# Designing a minibinder against a Bacillus cereus transposase domain

The target was the Transposase IS4-like domain-containing protein of Bacillus cereus.

Target sequence: MDERQSLCNMVDHLDLKTSTIILADRGYESFNVYEHINKSGYNYVIRGKDIKSNGFLSHLELPQSSTFDVTVELKLTRRQTKEIKSDKSYRFLSSTAKFDYLEKDSKDYYPIKLRVVRLEVEKGIYECLLTNLDANWFPPSELKTLYHLRWGIGVSR

Starting minibinder: MIRYRRNSDDALEIIVVDEDGRELVIEVYLTPSGIVIIVISSSGASVSEEDYNVVLAIAERFLASR

Predicted complex (target, then binder):
């Protein structure tokens, strides 16, 4: 089982009664991972690749500022019609992209929300975080604190 | 192989090592406010479903014991 599938299986079988936040590295950047965590009732913070170098986010209309906190609403689709290609709210999923909630030959789309936060984690160092955490509960300053939990723990790990 | 260590009453570390020596590290923290934080890091470890079930059992027992 690869890492992303393993995480999906874990969150599907966890039975935790309390608020739970999954923190994971760039290797877990996947709509399938996000939606499995969403469906399990947990939260996630996953470190994304830089918006300029990552095709994952490159077609989204994101702010051009150095920091931002936005929620994007996407229509995941297996189709590439002219109508779909002209509408930036669609995100194409190729037949090799694993997504358990949309069949590879489906004519439907799958709506998904994704909060994208770019913040300065250290002086001059920026990270994009992908999350389903509520912005009122976890504003960027609290997301930075969560990020540094892994940073502080993993400095020598 | 699966090993784990209770670093405190509120912190658990679980390490799964595959046959190639690659590691999956799962850290479970319980905050004072009662939020569970699970930190997952991997060097590309291949983990069986059976090993994942053991990991889940360890984590759930740790959380239930407090």
């Amino acid at each position: 089982m690869d890492e992303r599938q393993s995480l999906c299986n874990m969150v599907d079988h966890l039975d935790l009664k309390t608020s739970t936040i999954i923190l994971a590295d760039r290797g877990y950047e996947s709509f399938n991972v996000y939606e499995h965590i969403n469906k399990s009732g947990y939260n996630y913070v996953i470190r994304g690749k830089d918006i300029k170098s990552n095709g994952f986010l490159s077609h989204l209309e994101l702010p051009q500022s150095s920091t931002f906190d936005v929620t994007v609403e996407l229509k995941l689709t297996r189709r590439q019609t002219k109508e779909i290609k002209s509408d930036k709210s669609y995100r194409f999923l190729s037949s090799t992209a694993k997504f358990d909630y949309l069949e590879k030959d489906s004519k439907d789309y799958y709506p998904i929300k994704l909060r994208v936060v770019r913040l300065e984690v250290e002086k001059g160092i920026y990270e994009c975080l992908l999350t389903n955490l509520d912005a009122n509960w976890f504003p960027p300053s609290e997301l930075k604190t969560l990020y540094h939990l892994r940073w502080g723990i993993g400095v020598s790990r | 192989m699966i090993r784990y260590r209770r670093n405190s009453d509120d912190a658990l570390e679980i390490i799964v090592v595959d046959e190639d020596g690659r590691e999956l590290v799962i850290e479970v923290y319980l905050t004072p406010s009662g939020i569970v934080i699970i930190v997952i890091s991997s060097s590309g470890a291949s983990v069986s479903e059976e090993d994942y079930n053991v990991v889940l059992a360890i984590a759930e027992r740790f959380l239930a014991s407090r």

All structures and outcomes described here were computed, and none was measured by experiment.

## 1. V39S and I40V

With V39S and I40V, predicted affinity was higher than in the starting design. Both positions lay on the binder's fourth strand, which paired with a target strand. V39 had rested against target L23 and R150, whereas serine hydrogen-bonded to R150. Valine at 40 kept the backbone hydrogen bond to target L23 and the contact with Y28, but no longer reached L7 or M10.

A hydroxyl suits an arginine neighbour, and valine suits a strand, but neither change could be credited alone. This variant became the working design.

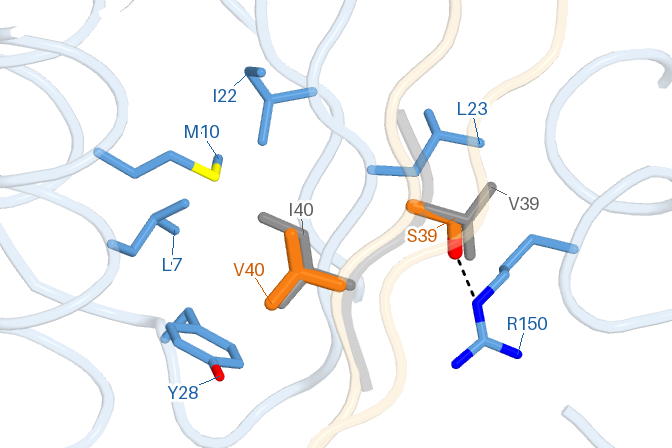
V39S and I40V near target L7, M10, L23, Y28 and R150, with old side chains gray, new ones orange and target residues blue. These views use one predicted model apiece and draw its polar contacts as dashes; the description keeps to bonds found in a majority of the models.

## 2. I35T and A45K

In the variant with I35T and A45K, the binder's modelled hold was weaker. Threonine, on the fourth strand, still met target S19 and I21 but lost isoleucine's contact with W137. In a loop, A45 had grazed target M1, and lysine merely grazed E3. Losing nonpolar contact with the tryptophan was a plausible cause, though the changes were not separated.

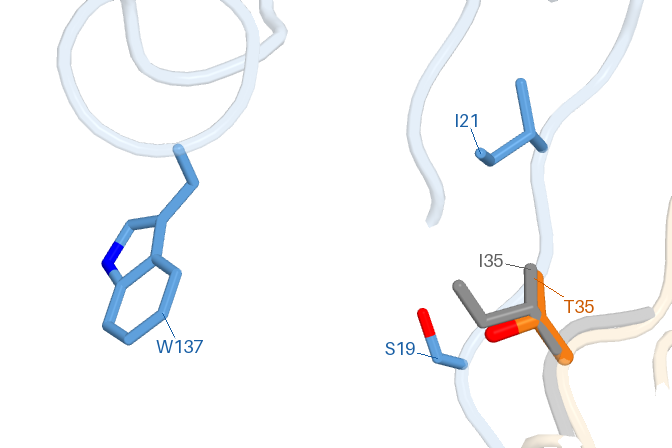
I35T beside target S19, I21 and W137.

## 3. I38E

The complex bearing I38E was predicted to be far looser than with the working design. I38 had lain against target T20 and I22, its backbone hydrogen-bonded to I21 and L23. With glutamate, the binder could not be placed reliably. Burying a charge in the middle of the strand pairing was probably too costly.

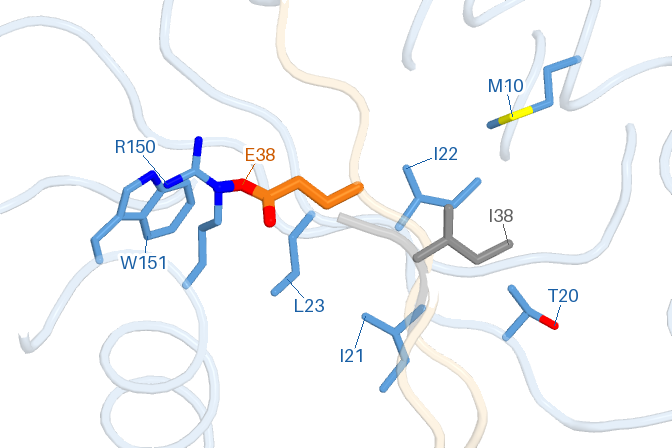
I38E near target T20, I21, I22 and L23.

## 4. I35P

I35P was a predicted setback. Like threonine, proline kept target S19 and I21 and lost W137. This single change strengthened the case for the tryptophan contact, although proline also tends to distort strands.

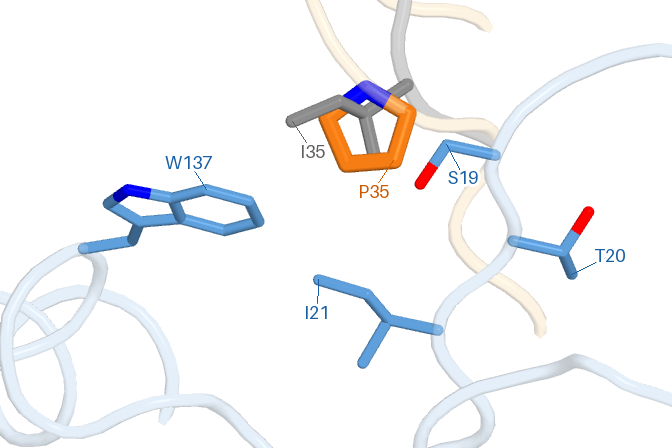
I35P with target S19, T20, I21 and W137.

## 5. S46D

With S46D introduced, computed affinity held about steady. The binder's loop serine had only brushed target M1, while aspartate hydrogen-bonded to that residue's backbone. At a chain end, water probably competes well for such a bond. The change was not kept.

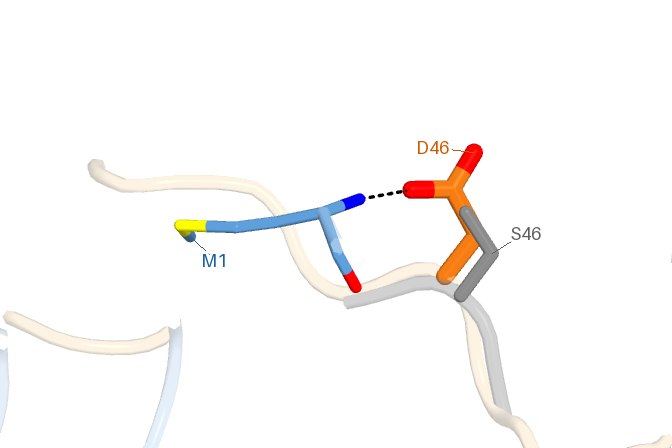
S46D next to target M1.

## 6. I35F and S48D

With I35F and S48D, predicted binding was weaker than in the working design. Phenylalanine touched only target S19, losing I21 and W137, while aspartate in the loop gave up serine's faint contact with M1. The second change clouded the comparison, but a flat ring seemed a poor substitute for branched isoleucine, despite being hydrophobic.

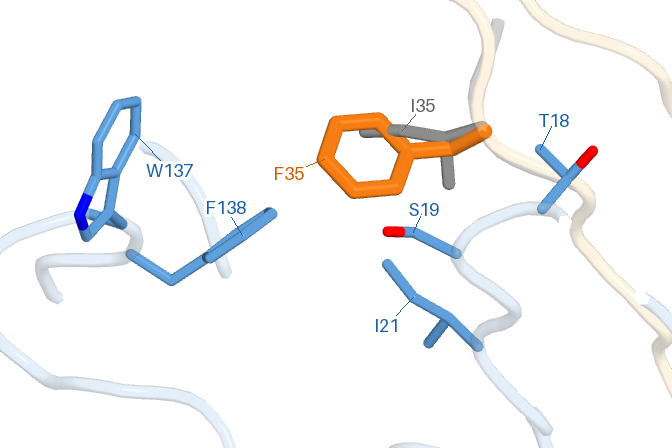
I35F among target S19, I21, W137 and F138.

## 7. L24V

The L24V variant's modelled affinity was lower than the working design's. L24, on the binder's third strand, had just reached target Y28, and the shorter valine made no lasting contact. So faint a contact hardly explained the decline; leucine may also have supported the binder's own fold.

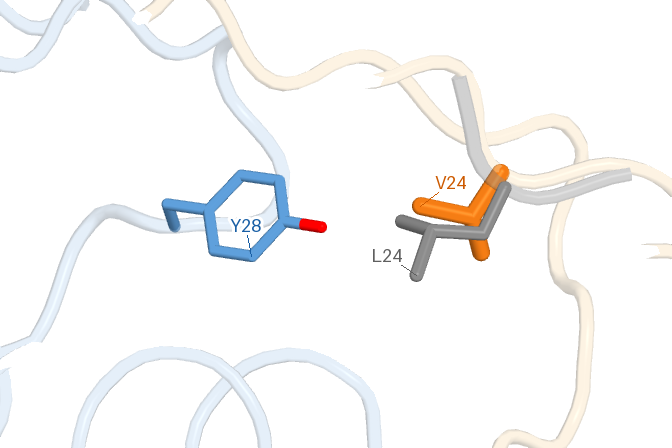
L24V near target Y28.

## 8. L24V and L63H

With L24V and L63H together, the predicted grip was again weaker. V24 remained out of contact. On the binder's helix, histidine kept leucine's contact with target L16 and added T18, and binder V36 also reached L16. These additions did not rescue the design, but since L24V was unfavorable alone, histidine's own effect stayed unclear.

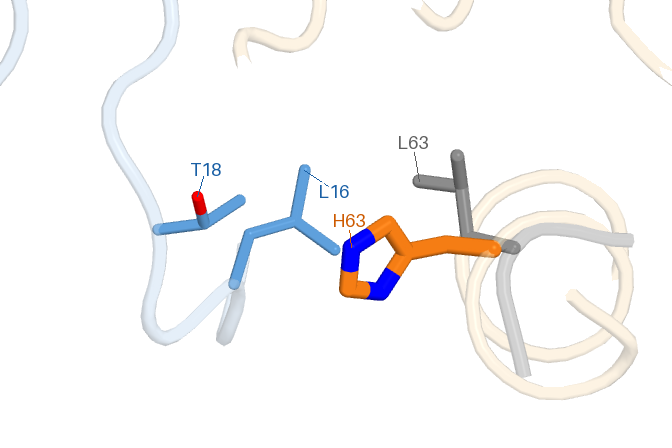
L63H beside target L16 and T18.

## 9. E49D

The modelled complex bearing E49D was about as tight as the working design's. Near the start of the binder's helix, glutamate had skimmed target M1, and aspartate skimmed both M1 and N9. Binder V40 also gained contact with target L7. Shortening a peripheral side chain while keeping its charge apparently mattered little, and E49 stayed.

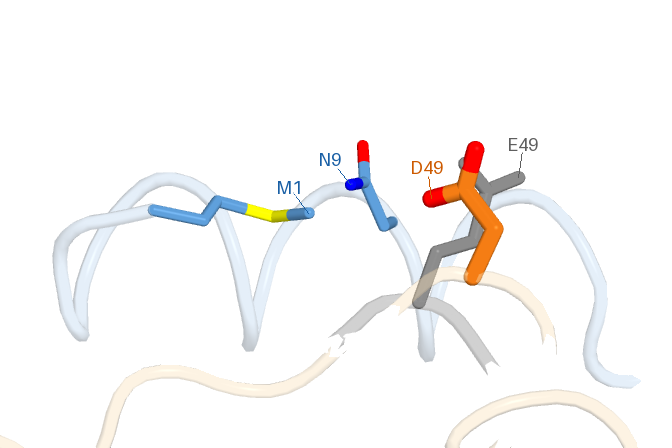
E49D near target M1 and N9.

## 10. I38M and L63F

I38M with L63F was predicted to be a large setback. Methionine kept the backbone bonds and the contact with target I22, but left T20 for M10 and L14. Phenylalanine met target L16, as leucine had. Binder Y52 lost target S6 and hydrogen-bonded to the backbone of N9.

The long methionine may have crowded the space between strand and helix, or the ring at 63 may have fitted poorly; the pairing left this open.

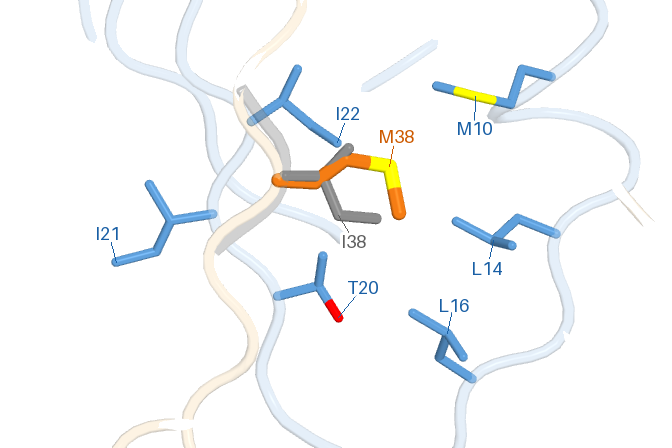
I38M among target M10, L14, T20 and I22.

## 11. S46F

With S46F in place, predicted affinity scarcely moved. Phenylalanine, like serine, only grazed target M1. The ring evidently found no pocket to fill from this loop, and serine was retained.

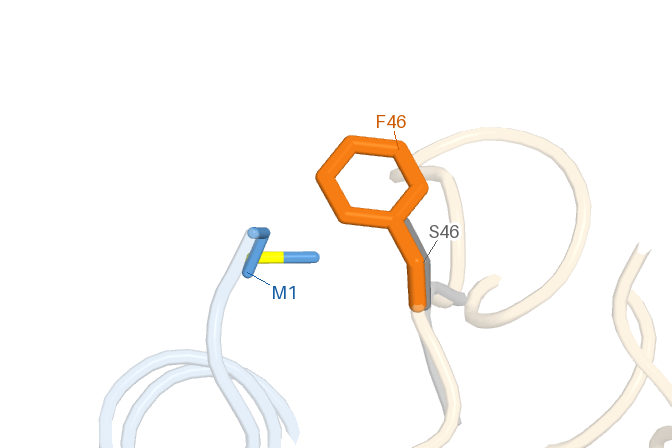
S46F next to target M1.

## 12. S42K

In the S42K variant, computed binding was weaker than in the working design. S42, on the fourth strand, had nestled against target E3 and hydrogen-bonded to it. Lysine formed no salt bridge, or any persistent contact. The binder shifted, and its V40 lost both target Y28 and the backbone bond to L23. Lysine was probably too long here, whatever the appeal of opposite charges.

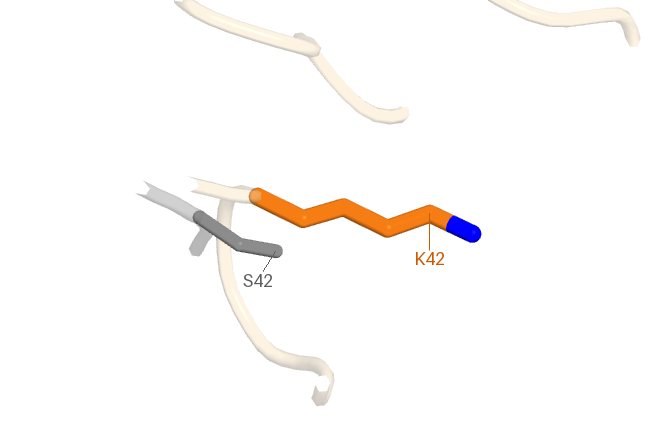
S42K with the old binder laid onto the new pose, where no target residue is close enough to be drawn.

## 13. V40M

Predicted affinity was lower for V40M than for the working design. Methionine kept target Y28 and the backbone bond to L23, and reached L7 and M10 as the original isoleucine had. The added contacts thus did not account for the result. Compact, β-branched valine may have fitted with less strain than a long, flexible chain.

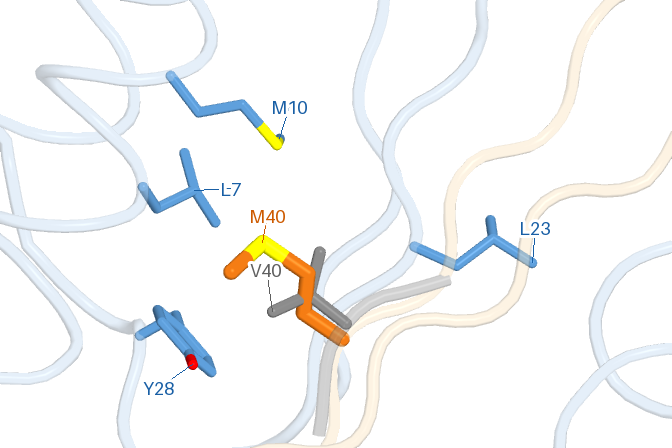
V40M with target L7, M10, L23 and Y28.

## 14. S46L

In the S46L variant, the binder's expected hold was essentially unchanged. Leucine touched target M1 as lightly as serine had. Acidic, aromatic and aliphatic replacements had now behaved alike, suggesting an exposed side chain. S46 stayed.

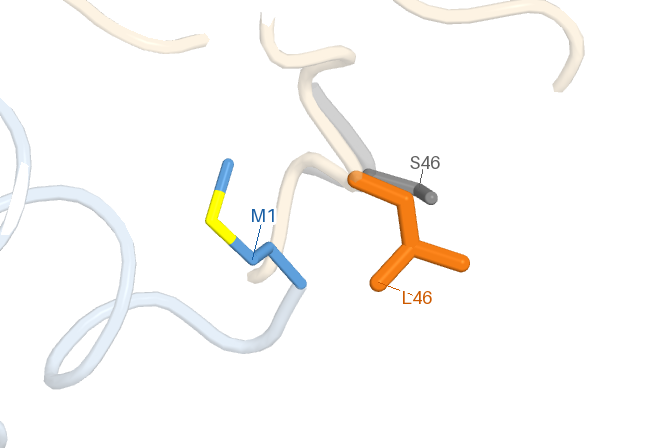
S46L next to target M1.

## 15. L24Y and L63F

The complex bearing L24Y and L63F was predicted to be looser than the working design's. Tyrosine traded leucine's slight contact with target Y28 for E3 and S6, while F63 remained against L16. Binder V40 gained target L7 and A24, and binder Y52 again exchanged S6 for a hydrogen bond to the N9 backbone.

That rearrangement accompanied both designs containing L63F, hinting that the ring nudged the binder's helix. Neither change was tested alone, however.

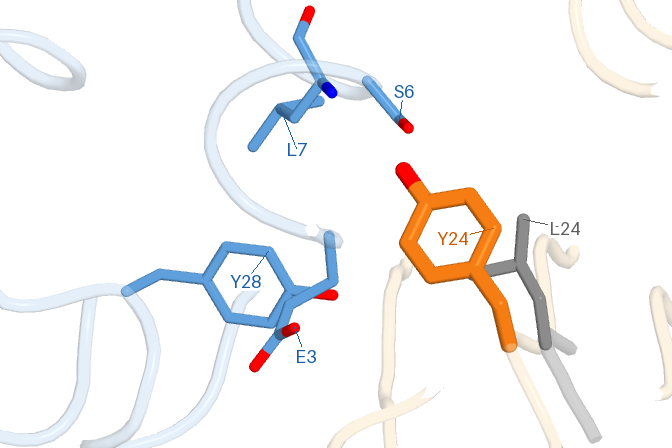
L24Y near target E3, S6, L7 and Y28.

## 16. Y52R

Y52R was a predicted improvement. From the binder's helix, tyrosine had lain against target S6 and M10, whereas arginine stretched along N9, M10 and H13. Binder L24 and I26 now reached target M10, and V40 reached L7, although S42 lost its hydrogen bond to E3.

Arginine's aliphatic stem can cover a methionine while its charged tip stays near water and polar neighbours. Removing the ring may also have let the binder close around M10. This variant became the working design.

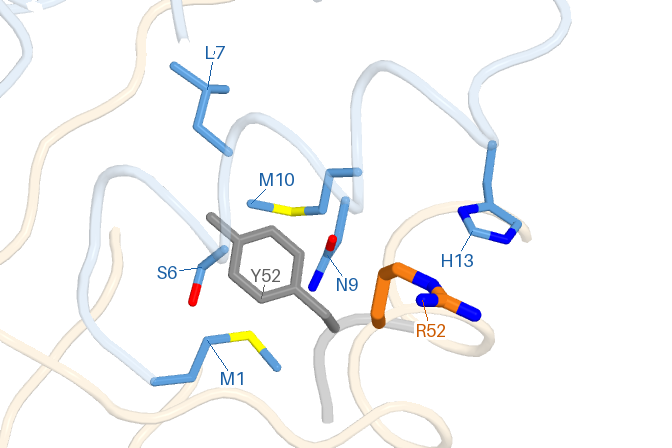
Y52R along target S6, N9, M10 and H13.

## 17. S46P

With S46P introduced, modelled affinity fell sharply. Proline pressed against target D2 instead of brushing M1, and the binder moved: its L24 lost target M10, I35 lost W137, and V40 lost L7. Since this position had tolerated very different side chains, proline's constraint on the loop backbone was the likely cause.

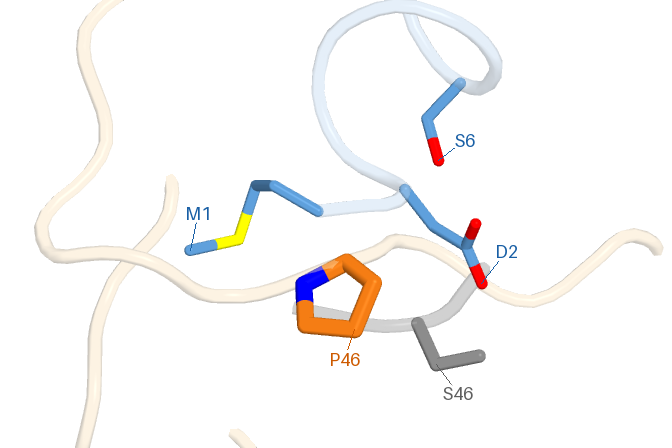
S46P near target M1, D2 and S6.

## 18. L56A

In the L56A variant, predicted binding was far weaker than in the working design. From the binder's helix, leucine had filled the space against target M10, H13 and L14; alanine hardly reached H13 and L14. Binder L24 also lost target M10, I35 lost W137, and R52 lost H13. L56 thus appeared to be a hydrophobic anchor that steadied the wider interface.

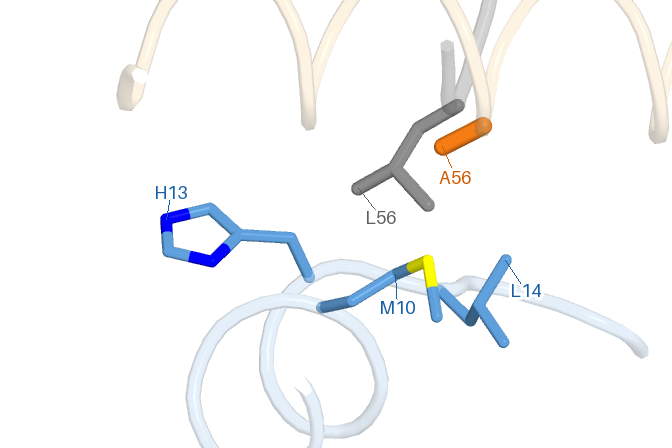
L56A facing target M10, H13 and L14.

## 19. V47Q and R52Y

With V47Q and R52Y, computed affinity was far lower than in the working design. In the loop, valine had rested on target S6, while glutamine hydrogen-bonded to S6 and, backbone to backbone, to M1. Tyrosine contacted target M1, N9 and M10 and hydrogen-bonded to H13 and the N9 backbone. Binder S42 regained contact with target E3.

However, binder L24 and I26 lost target M10, and I35 lost W137. The new hydrogen bonds apparently could not repay the lost nonpolar packing. Undoing Y52R probably contributed, but glutamine's share was not isolated.

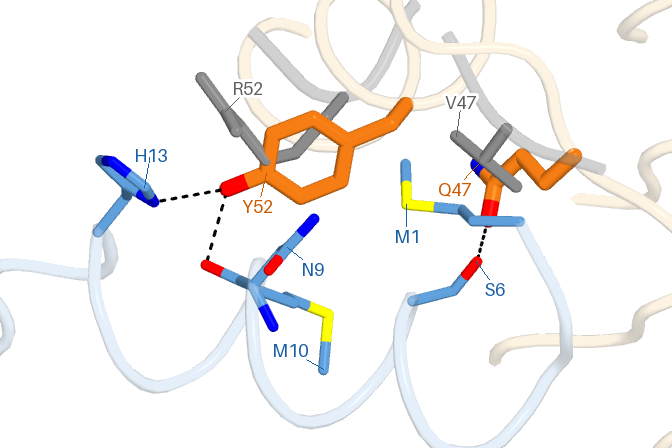
V47Q and R52Y near target M1, S6, N9, M10 and H13.

## The final design

The best predicted binder was design 16, which carried V39S, I40V and Y52R.

Final sequence: MIRYRRNSDDALEIIVVDEDGRELVIEVYLTPSGIVIISVSSSGASVSEEDRNVVLAIAERFLASR

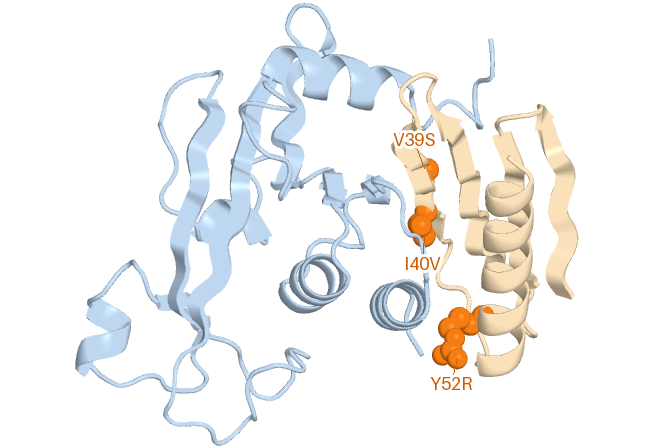
The final complex, with the target pale blue, the binder pale orange and side chains that differ from the start as orange spheres.

## What the target wants from a binder

The predictions favored a binder strand paired through the backbones of V36, I38 and V40 with target S19, I21 and L23. Its side chains were best kept branched and nonpolar: I35 for target I21 and W137, I38 for T20 and I22, and V40 for L7 and Y28. Binder I37 covered target L23 and L149 but was never varied. Serine at 39 arrived together with V40, and its bond to target R150 was not among the final design's contacts.

They also favored enclosing target M10 with binder L24, I26, R52 and L56. Position 56 needed nonpolar bulk, and 52 preferred arginine to tyrosine. Farther along the helix, E60 bonded to the backbone of target D15, and no design that replaced L63, against target L16, did better.

The models argued against a charge at 38, proline at 35 or 46, lysine at 42, methionine at 40 and shorter side chains at 24 or 56. Extra contacts near target M1 brought no predicted gain, so the priority was a close fit along the paired strand and around M10.